# Fitting a nanobody to a bacterial YcfA family protein

How do we grip a surface where charged side chains, hydrophobic patches and exposed backbone lie side by side? Each asks for different chemistry, and a nanobody must supply it from a few loops. That is the problem posed by our target, a bacterial YcfA family protein.

Target sequence: MPRRKDDIEQGLRRKGFKQREGDHHYFIYWNLNGEKTAVFTKTSHTPKMRDIPDNLLGLMARQCRLNKADFLNLVDCPLSREEFERRLAQT

Starting nanobody: EVQLLESGGGLVQAGDSLRLSCAASGRTSSLVVMGWFRQAPGKEREFVAAIFARIPDTYYADSVKGRFTISRDNAKNTVYLQMNSLKPEDTAIYYCAAIIPRGLIIVGSESSYAYWGQGTQVTVSS

Modelled complex:
Amino acid sequence: MPRRKDDIEQGLRRKGFKQREGDHHYFIYWNLNGEKTAVFTKTSHTPKMRDIPDNLLGLMARQCRLNKADFLNLVDCPLSREEFERRLAQT
Amino acid sequence: EVQLLESGGGLVQAGDSLRLSCAASGRTSSLVVMGWFRQAPGKEREFVAAIFARIPDTYYADSVKGRFTISRDNAKNTVYLQMNSLKPEDTAIYYCAAIIPRGLIIVGSESSYAYWGQGTQVTVSS
Repeated sequence: MPRRKDDIEQGLRRKGFKQREGDHHYFIYWNLNGEKTAVFTKTSHTPKMRDIPDNLLGLMARQCRLNKADFLNLVDCPLSREEFERRLAQT
Repeated sequence: EVQLLESGGGLVQAGDSLRLSCAASGRTSSLVVMGWFRQAPGKEREFVAAIFARIPDTYYADSVKGRFTISRDNAKNTVYLQMNSLKPEDTAIYYCAAIIPRGLIIVGSESSYAYWGQGTQVTVSS
């Protein structure tokens, strides 16, 4: 199921990802102690792409070391930032 | 297996510049971040700078911001540290290090780095 790019990006920002600009919109995770991590994902810079297709949502999830359902729960709020960070520590 | 080899250290005067190189060899496709740490005599090893392998992002210790620049040449699997306006307190052994994707990876934390070079000495005289 495709999702709106703006919604995904806003969810990432709410959950500790800081946005950086380049040839893509890059989202780099900063942990609960304010420290920069090496966990990141990205979205298309292209204005015409308003939705992220399901296969690219899967790729973004894997970059965050989550399955797609958990990634969507992260950006949609039910998976807390604390629980996300605990899962990252276990990989 | 990854090997890291530093070069470019030496003796310079305060205010001088120096460029360090770190050549990576082996299974370098797994590397996520490469960085530099330094250890002065009698002190703990401290973070200096890091660069991501696949995104245009860097991270610097506050003590070197504005003076040091980290860069990479992906074709050569080499990372550079350009050190300008050197001070005697920059005297240290400089180590190249690399992160592979496992655990919670904090870019400025020594414990996140899996591979280490043997180090290159930088001495800044006053």

Structures and binding changes here are a model's predictions, not measurements. Numbering runs sequentially along each chain, without an antibody scheme. Every mutation is in the binder, and each variant is compared with the parent, the best design so far.

## 1. V32T, F52G, Y59K

V32T, F52G and Y59K are worth a look, because together they severely impair predicted binding. In the parent, CDR2's Phe52 rests against target Lys36, Ala38 and Phe40, Tyr59 leans on Lys36, and CDR1's Val32 grazes Ala38. The variant cannot be placed reliably, so we can only suspect the loss of the aromatic rings.

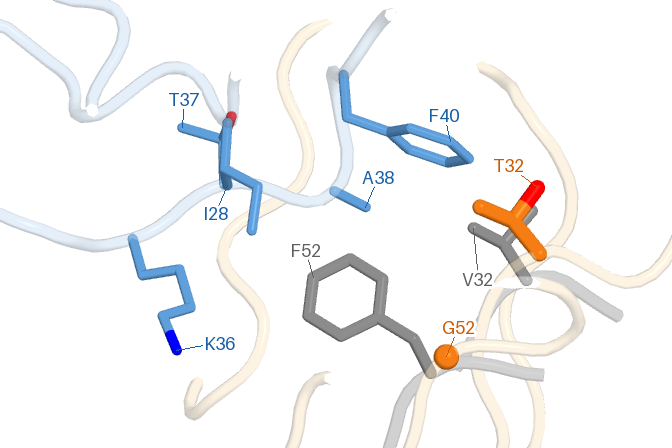
F52G and V32T near target Lys36, Ala38 and Phe40, with old side chains gray, new ones orange and target residues blue. Only one of the repeated predictions is pictured each time, with dashes for its possible hydrogen bonds; the text counts only contacts that most of the models share.

## 2. D57S, R102S, I106V

Once D57S, R102S and I106V are introduced, the nanobody becomes a weaker binder in the model. Asp57 forms salt bridges with target Arg20 and Lys36, whereas serine only hydrogen-bonds to Lys36. Contacts at the two CDR3 positions are unchanged, so the lost charge is a plausible cause, though not an isolated one.

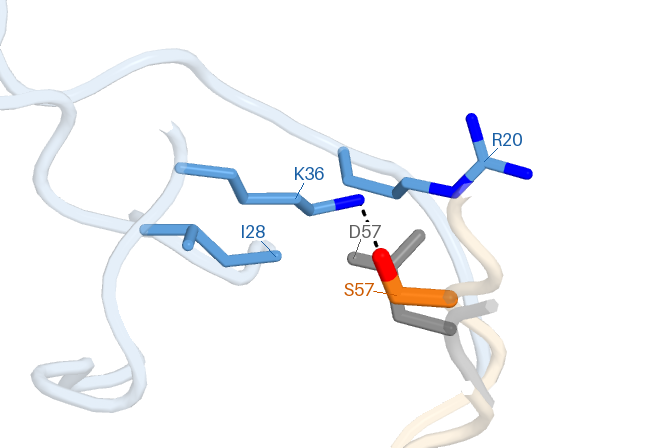
D57S beside target Arg20, Ile28 and Lys36.

## 3. T58Y, R102E, S109R

T58Y, R102E and S109R seem to help predicted binding. Arg109 gains a salt bridge to target Glu35, Tyr58 keeps the backbone hydrogen bond to Lys36, and Glu102 makes no lasting contact. The binder's Pro56 also gains a backbone hydrogen bond to target Arg20. We carry all three mutations forward.

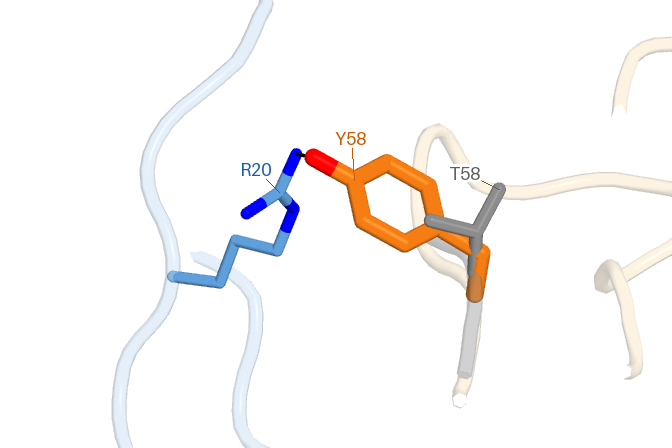
T58Y beside target Arg20.

## 4. F52I, P56D, I106K

With F52I, P56D and I106K, the complex is predicted to form less readily. Ile52 holds target Phe40 but gives up Lys36 and Ala38. Asp56 loses proline's Tyr26 packing and Arg20 hydrogen bond, and Lys106 only brushes Glu35. Charges that look complementary yield no salt bridge here.

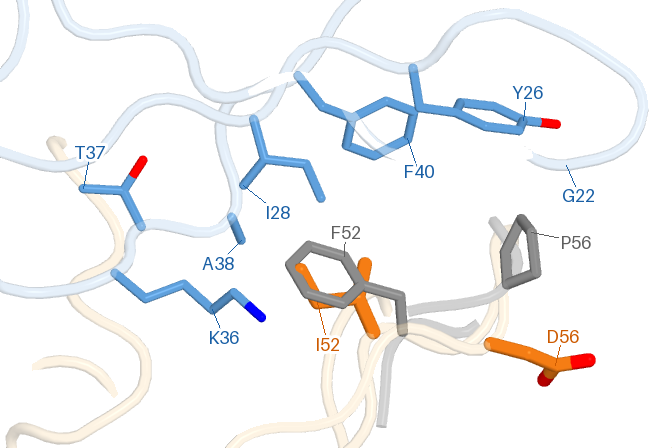
F52I and P56D near target Tyr26, Lys36, Ala38 and Phe40.

## 5. D57S, I105Q, R109A

The D57S, I105Q, R109A variant is expected to keep roughly the parent's affinity. The salt bridges from positions 57 and 109 disappear, while Gln105 keeps its backbone bond to target Ala38. The binder's Leu104 gains packing on target Tyr29, Thr37 and Glu85, which may compensate. Asp57 is therefore not indispensable, but the parent stays.

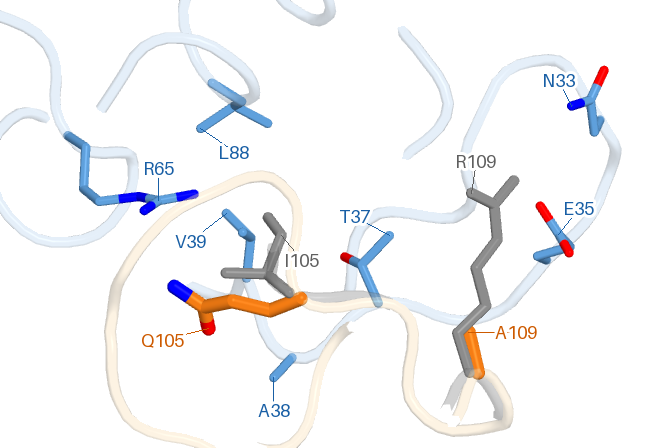
I105Q and R109A near target Glu35, Ala38 and Arg65.

## 6. E102R, I105N, R109S

As a result of E102R, I105N and R109S, predicted affinity is gained. Asn105 keeps the Ala38 backbone bond and hydrogen-bonds to target Arg65, which isoleucine could only lean against. Nearby, the binder's Gly103 adds a bond to target Thr91, and Leu104 settles against Glu85 and Leu88. The other mutations restore starting residues, giving up the Glu35 salt bridge. This new parent differs from the start only by T58Y and I105N.

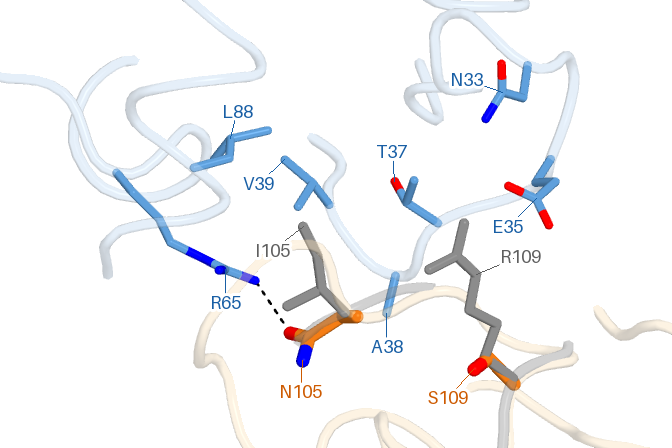
I105N and R109S near target Glu35, Ala38 and Arg65.

## 7. F52W, G103R, N105A

F52W, G103R and N105A deserve a look, because they impair modelled binding. Trp52 touches the same residues as phenylalanine, so suspicion falls on CDR3. Arg103 loses glycine's backbone hydrogen bonds to target Arg65 and Thr91, and Ala105 cannot bond to Arg65 through its side chain.

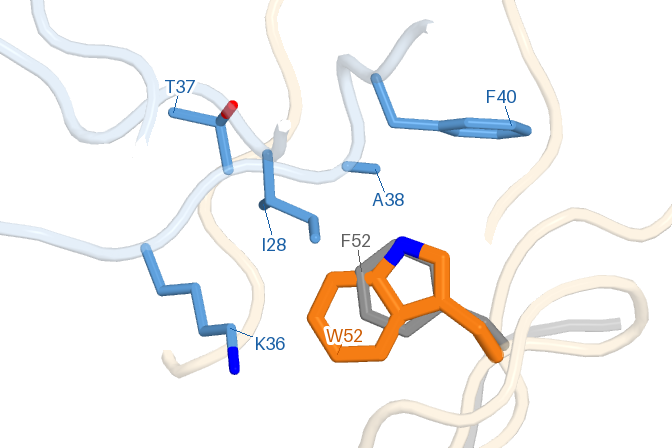
F52W beside target Lys36, Ala38 and Phe40.

## 8. Y59H, R102L, G103S

Once Y59H, R102L and G103S are in place, we have a much weaker predicted binder. His59 and Leu102 keep their predecessors' contacts. Ser103 still bonds to target Arg65 but releases Thr91, perhaps because this turn needs glycine's backbone freedom. The contacts do not fully explain so large a drop.

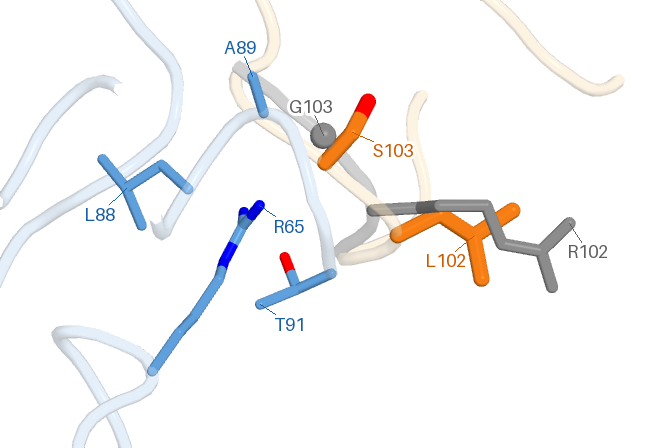
G103S and R102L near target Arg65 and Thr91.

## 9. I99L, G103Y, N105S

I99L, G103Y and N105S seem to hurt binding in the model. Leu99 gains packing on target Ala38, and Tyr103 lies against Gln90 and Thr91. Yet position 103 loses its backbone bonds and Ser105 misses Arg65. Extra packing apparently does not repay those hydrogen bonds.

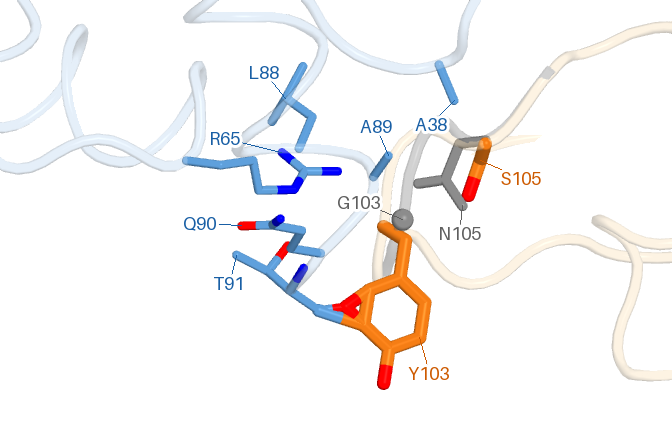
G103Y and N105S near target Ala38, Arg65, Gln90 and Thr91.

## 10. F52V, I55N, D57W

With F52V, I55N and D57W, the modelled complex forms far less readily. Val52 reaches only target Phe40, Asn55 gains a hydrogen bond to Tyr26 but leaves Ile28, and Trp57 trades salt bridges for packing. The binder's Pro56 and Tyr58 lose their backbone bonds too, suggesting that CDR2 as a whole sits less well.

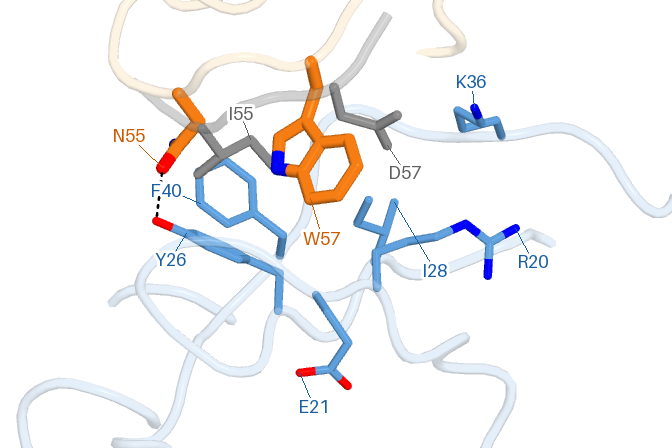
D57W and I55N near target Arg20, Tyr26, Ile28 and Lys36.

## 11. F52V, Y58D, R102L

The F52V, Y58D, R102L variant is predicted to lose a great deal of affinity. Val52 again abandons target Lys36 and Ala38, and Asp58 loses the backbone bond to Lys36 despite its opposite charge. Leu102 stays peripheral. A loosened hold around Lys36 is a likely contributor.

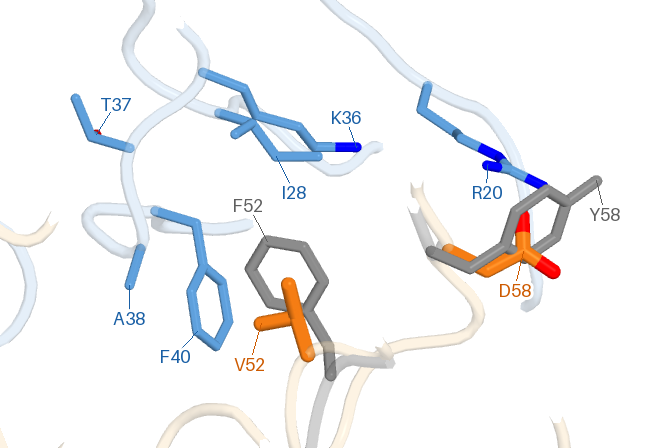
F52V and Y58D near target Arg20, Lys36, Ala38 and Phe40.

## 12. I55V, Y58W, L104M

As a result of I55V, Y58W and L104M, computed affinity rises. Val55 still covers target Tyr26, Ile28 and Phe40. Trp58 keeps the Lys36 bond and lays its broader ring against Arg20, while flexible Met104 adds Thr37 to the Glu85 and Leu88 contacts. We cannot divide the credit, and all three enter the new parent.

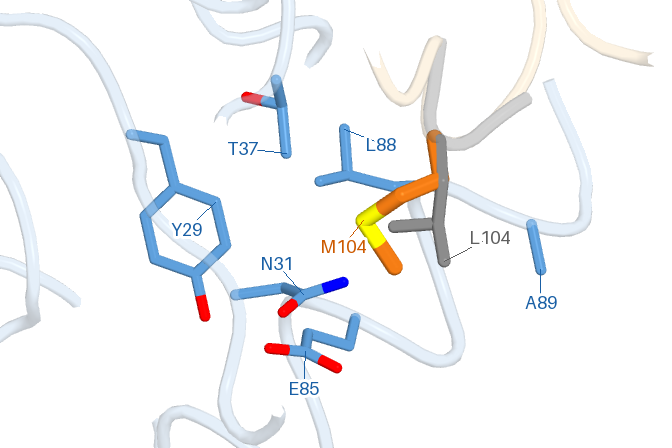
L104M among target Thr37, Glu85 and Leu88.

## 13. P56L, W58E, I106H

P56L, W58E and I106H merit a look, because they sharply impair predicted binding. Leu56 drops away from target Arg20 and Tyr26, and Glu58 loses the Arg20 packing. His106 still meets Glu35, but the binder's Asn105 loses its bond to target Arg65. Proline's rigidity may have been holding CDR2 in shape.

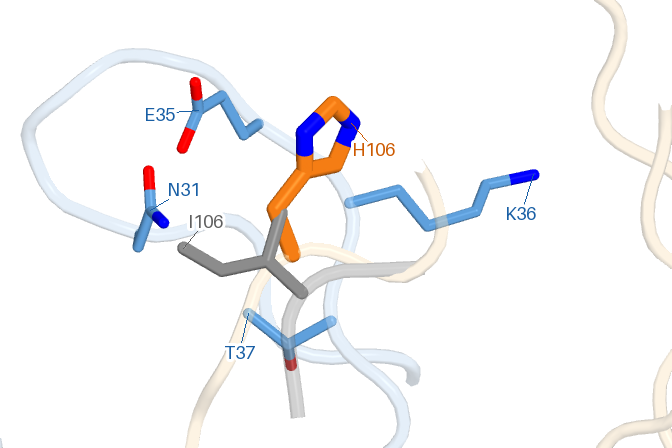
I106H beside target Asn31, Glu35 and Lys36.

## 14. V55L, P56Y, M104Y

Once V55L, P56Y and M104Y are introduced, the nanobody is expected to bind far more weakly. Tyr104 gains hydrogen bonds to target Asn31, Glu85 and Leu88. However, Leu55 loses Ile28, Tyr56 finds no stable partner, and the binder's Gly103 loses bonds to target Arg65 and Thr91. One well-connected residue does not rescue the interface.

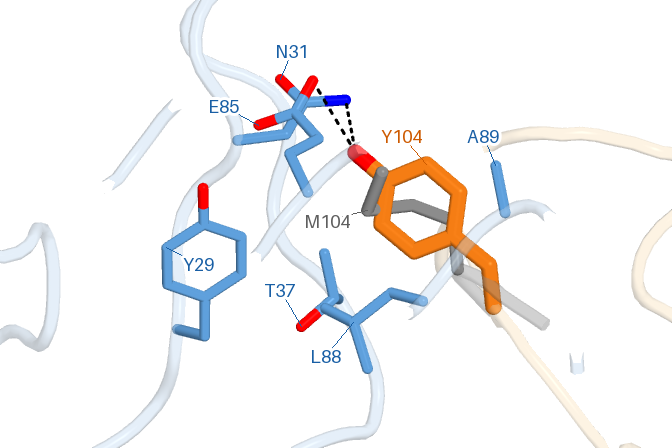
M104Y among target Asn31, Thr37, Glu85 and Leu88.

## 15. P101N, G103S, N105S

P101N, G103S and N105S appear to hurt computed binding. Asn101, like proline before it, hardly meets the target. Ser103 loses its hydrogen bonds to target Arg65 and Thr91, and Ser105 loses Arg65. The binder's Arg102 now reaches target Phe40 and Gln63, hinting at a less favorable loop arrangement.

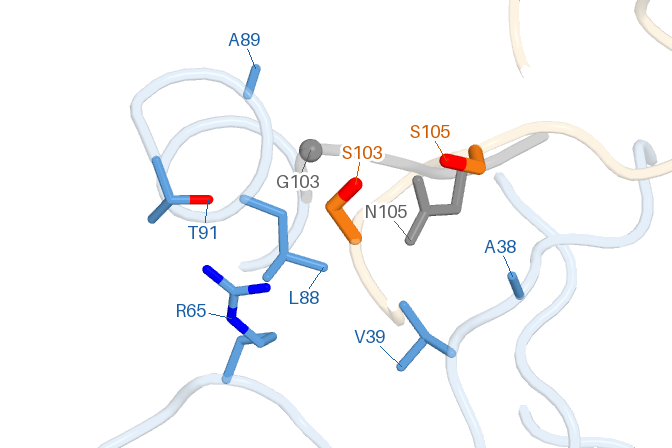
N105S and G103S near target Ala38, Arg65 and Thr91.

## 16. V32T, G103L, N105S

With V32T, G103L and N105S, the complex is expected to form less readily. Thr32 stays marginal. Leu103 packs against target Leu88, Gln90 and Thr91 in place of glycine's hydrogen bonds, and Ser105 again misses Arg65. The binder's Arg102 picks up a backbone bond to target Arg65, apparently not enough to compensate.

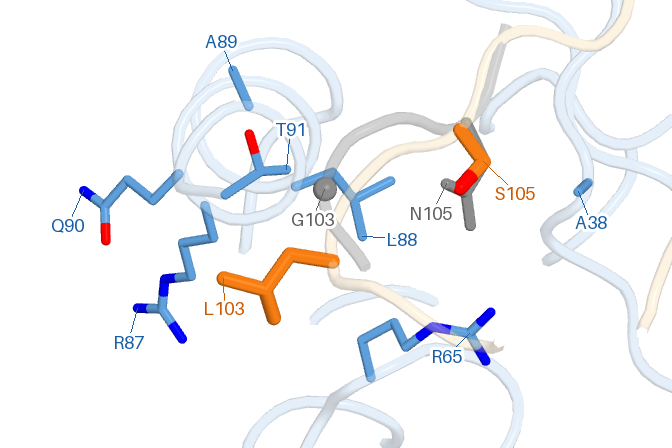
G103L and N105S near target Arg65, Leu88, Gln90 and Thr91.

## What this target wants

The best design is variant 12, carrying I55V, T58W, L104M and I105N relative to the start. It is predicted to bind far better, with a confidently modelled interface.

Final sequence: EVQLLESGGGLVQAGDSLRLSCAASGRTSSLVVMGWFRQAPGKEREFVAAIFARVPDWYYADSVKGRFTISRDNAKNTVYLQMNSLKPEDTAIYYCAAIIPRGMNIVGSESSYAYWGQGTQVTVSS

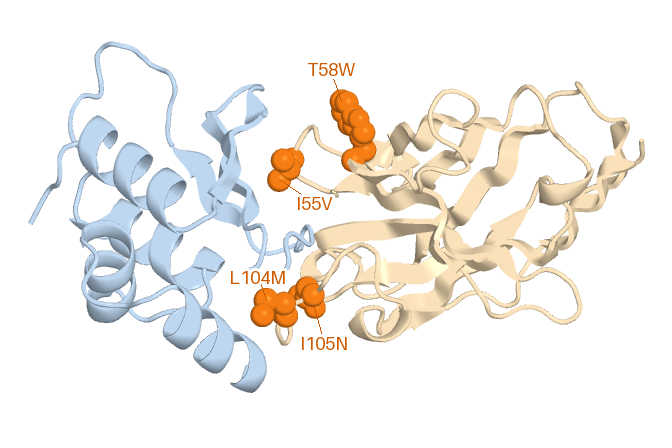
The final complex, with the target pale blue, the binder pale orange and side chains that differ from the start as orange spheres.

In CDR2, the predictions favor phenylalanine at 52 against target Lys36 and Ala38, a compact hydrophobic residue at 55 over Tyr26, Ile28 and Phe40, and proline at 56. They favor a large aromatic at 58 beside target Arg20. Asp57 pairs with target Arg20 and Lys36, although serine is tolerated in one combination.

In CDR3, they favor glycine at 103, bonding to target Arg65 and Thr91, and a flexible hydrophobic residue at 104 against Thr37, Glu85 and Leu88. Asparagine at 105 suits target Arg65, while the backbones of Asn105 and Val107 pair with target Ala38 and Lys36.

They disfavor shrinking Phe52, replacing Pro56 or Gly103, and putting an acid at 58. Because the mutations always come in groups, these preferences remain inferences from recurring patterns.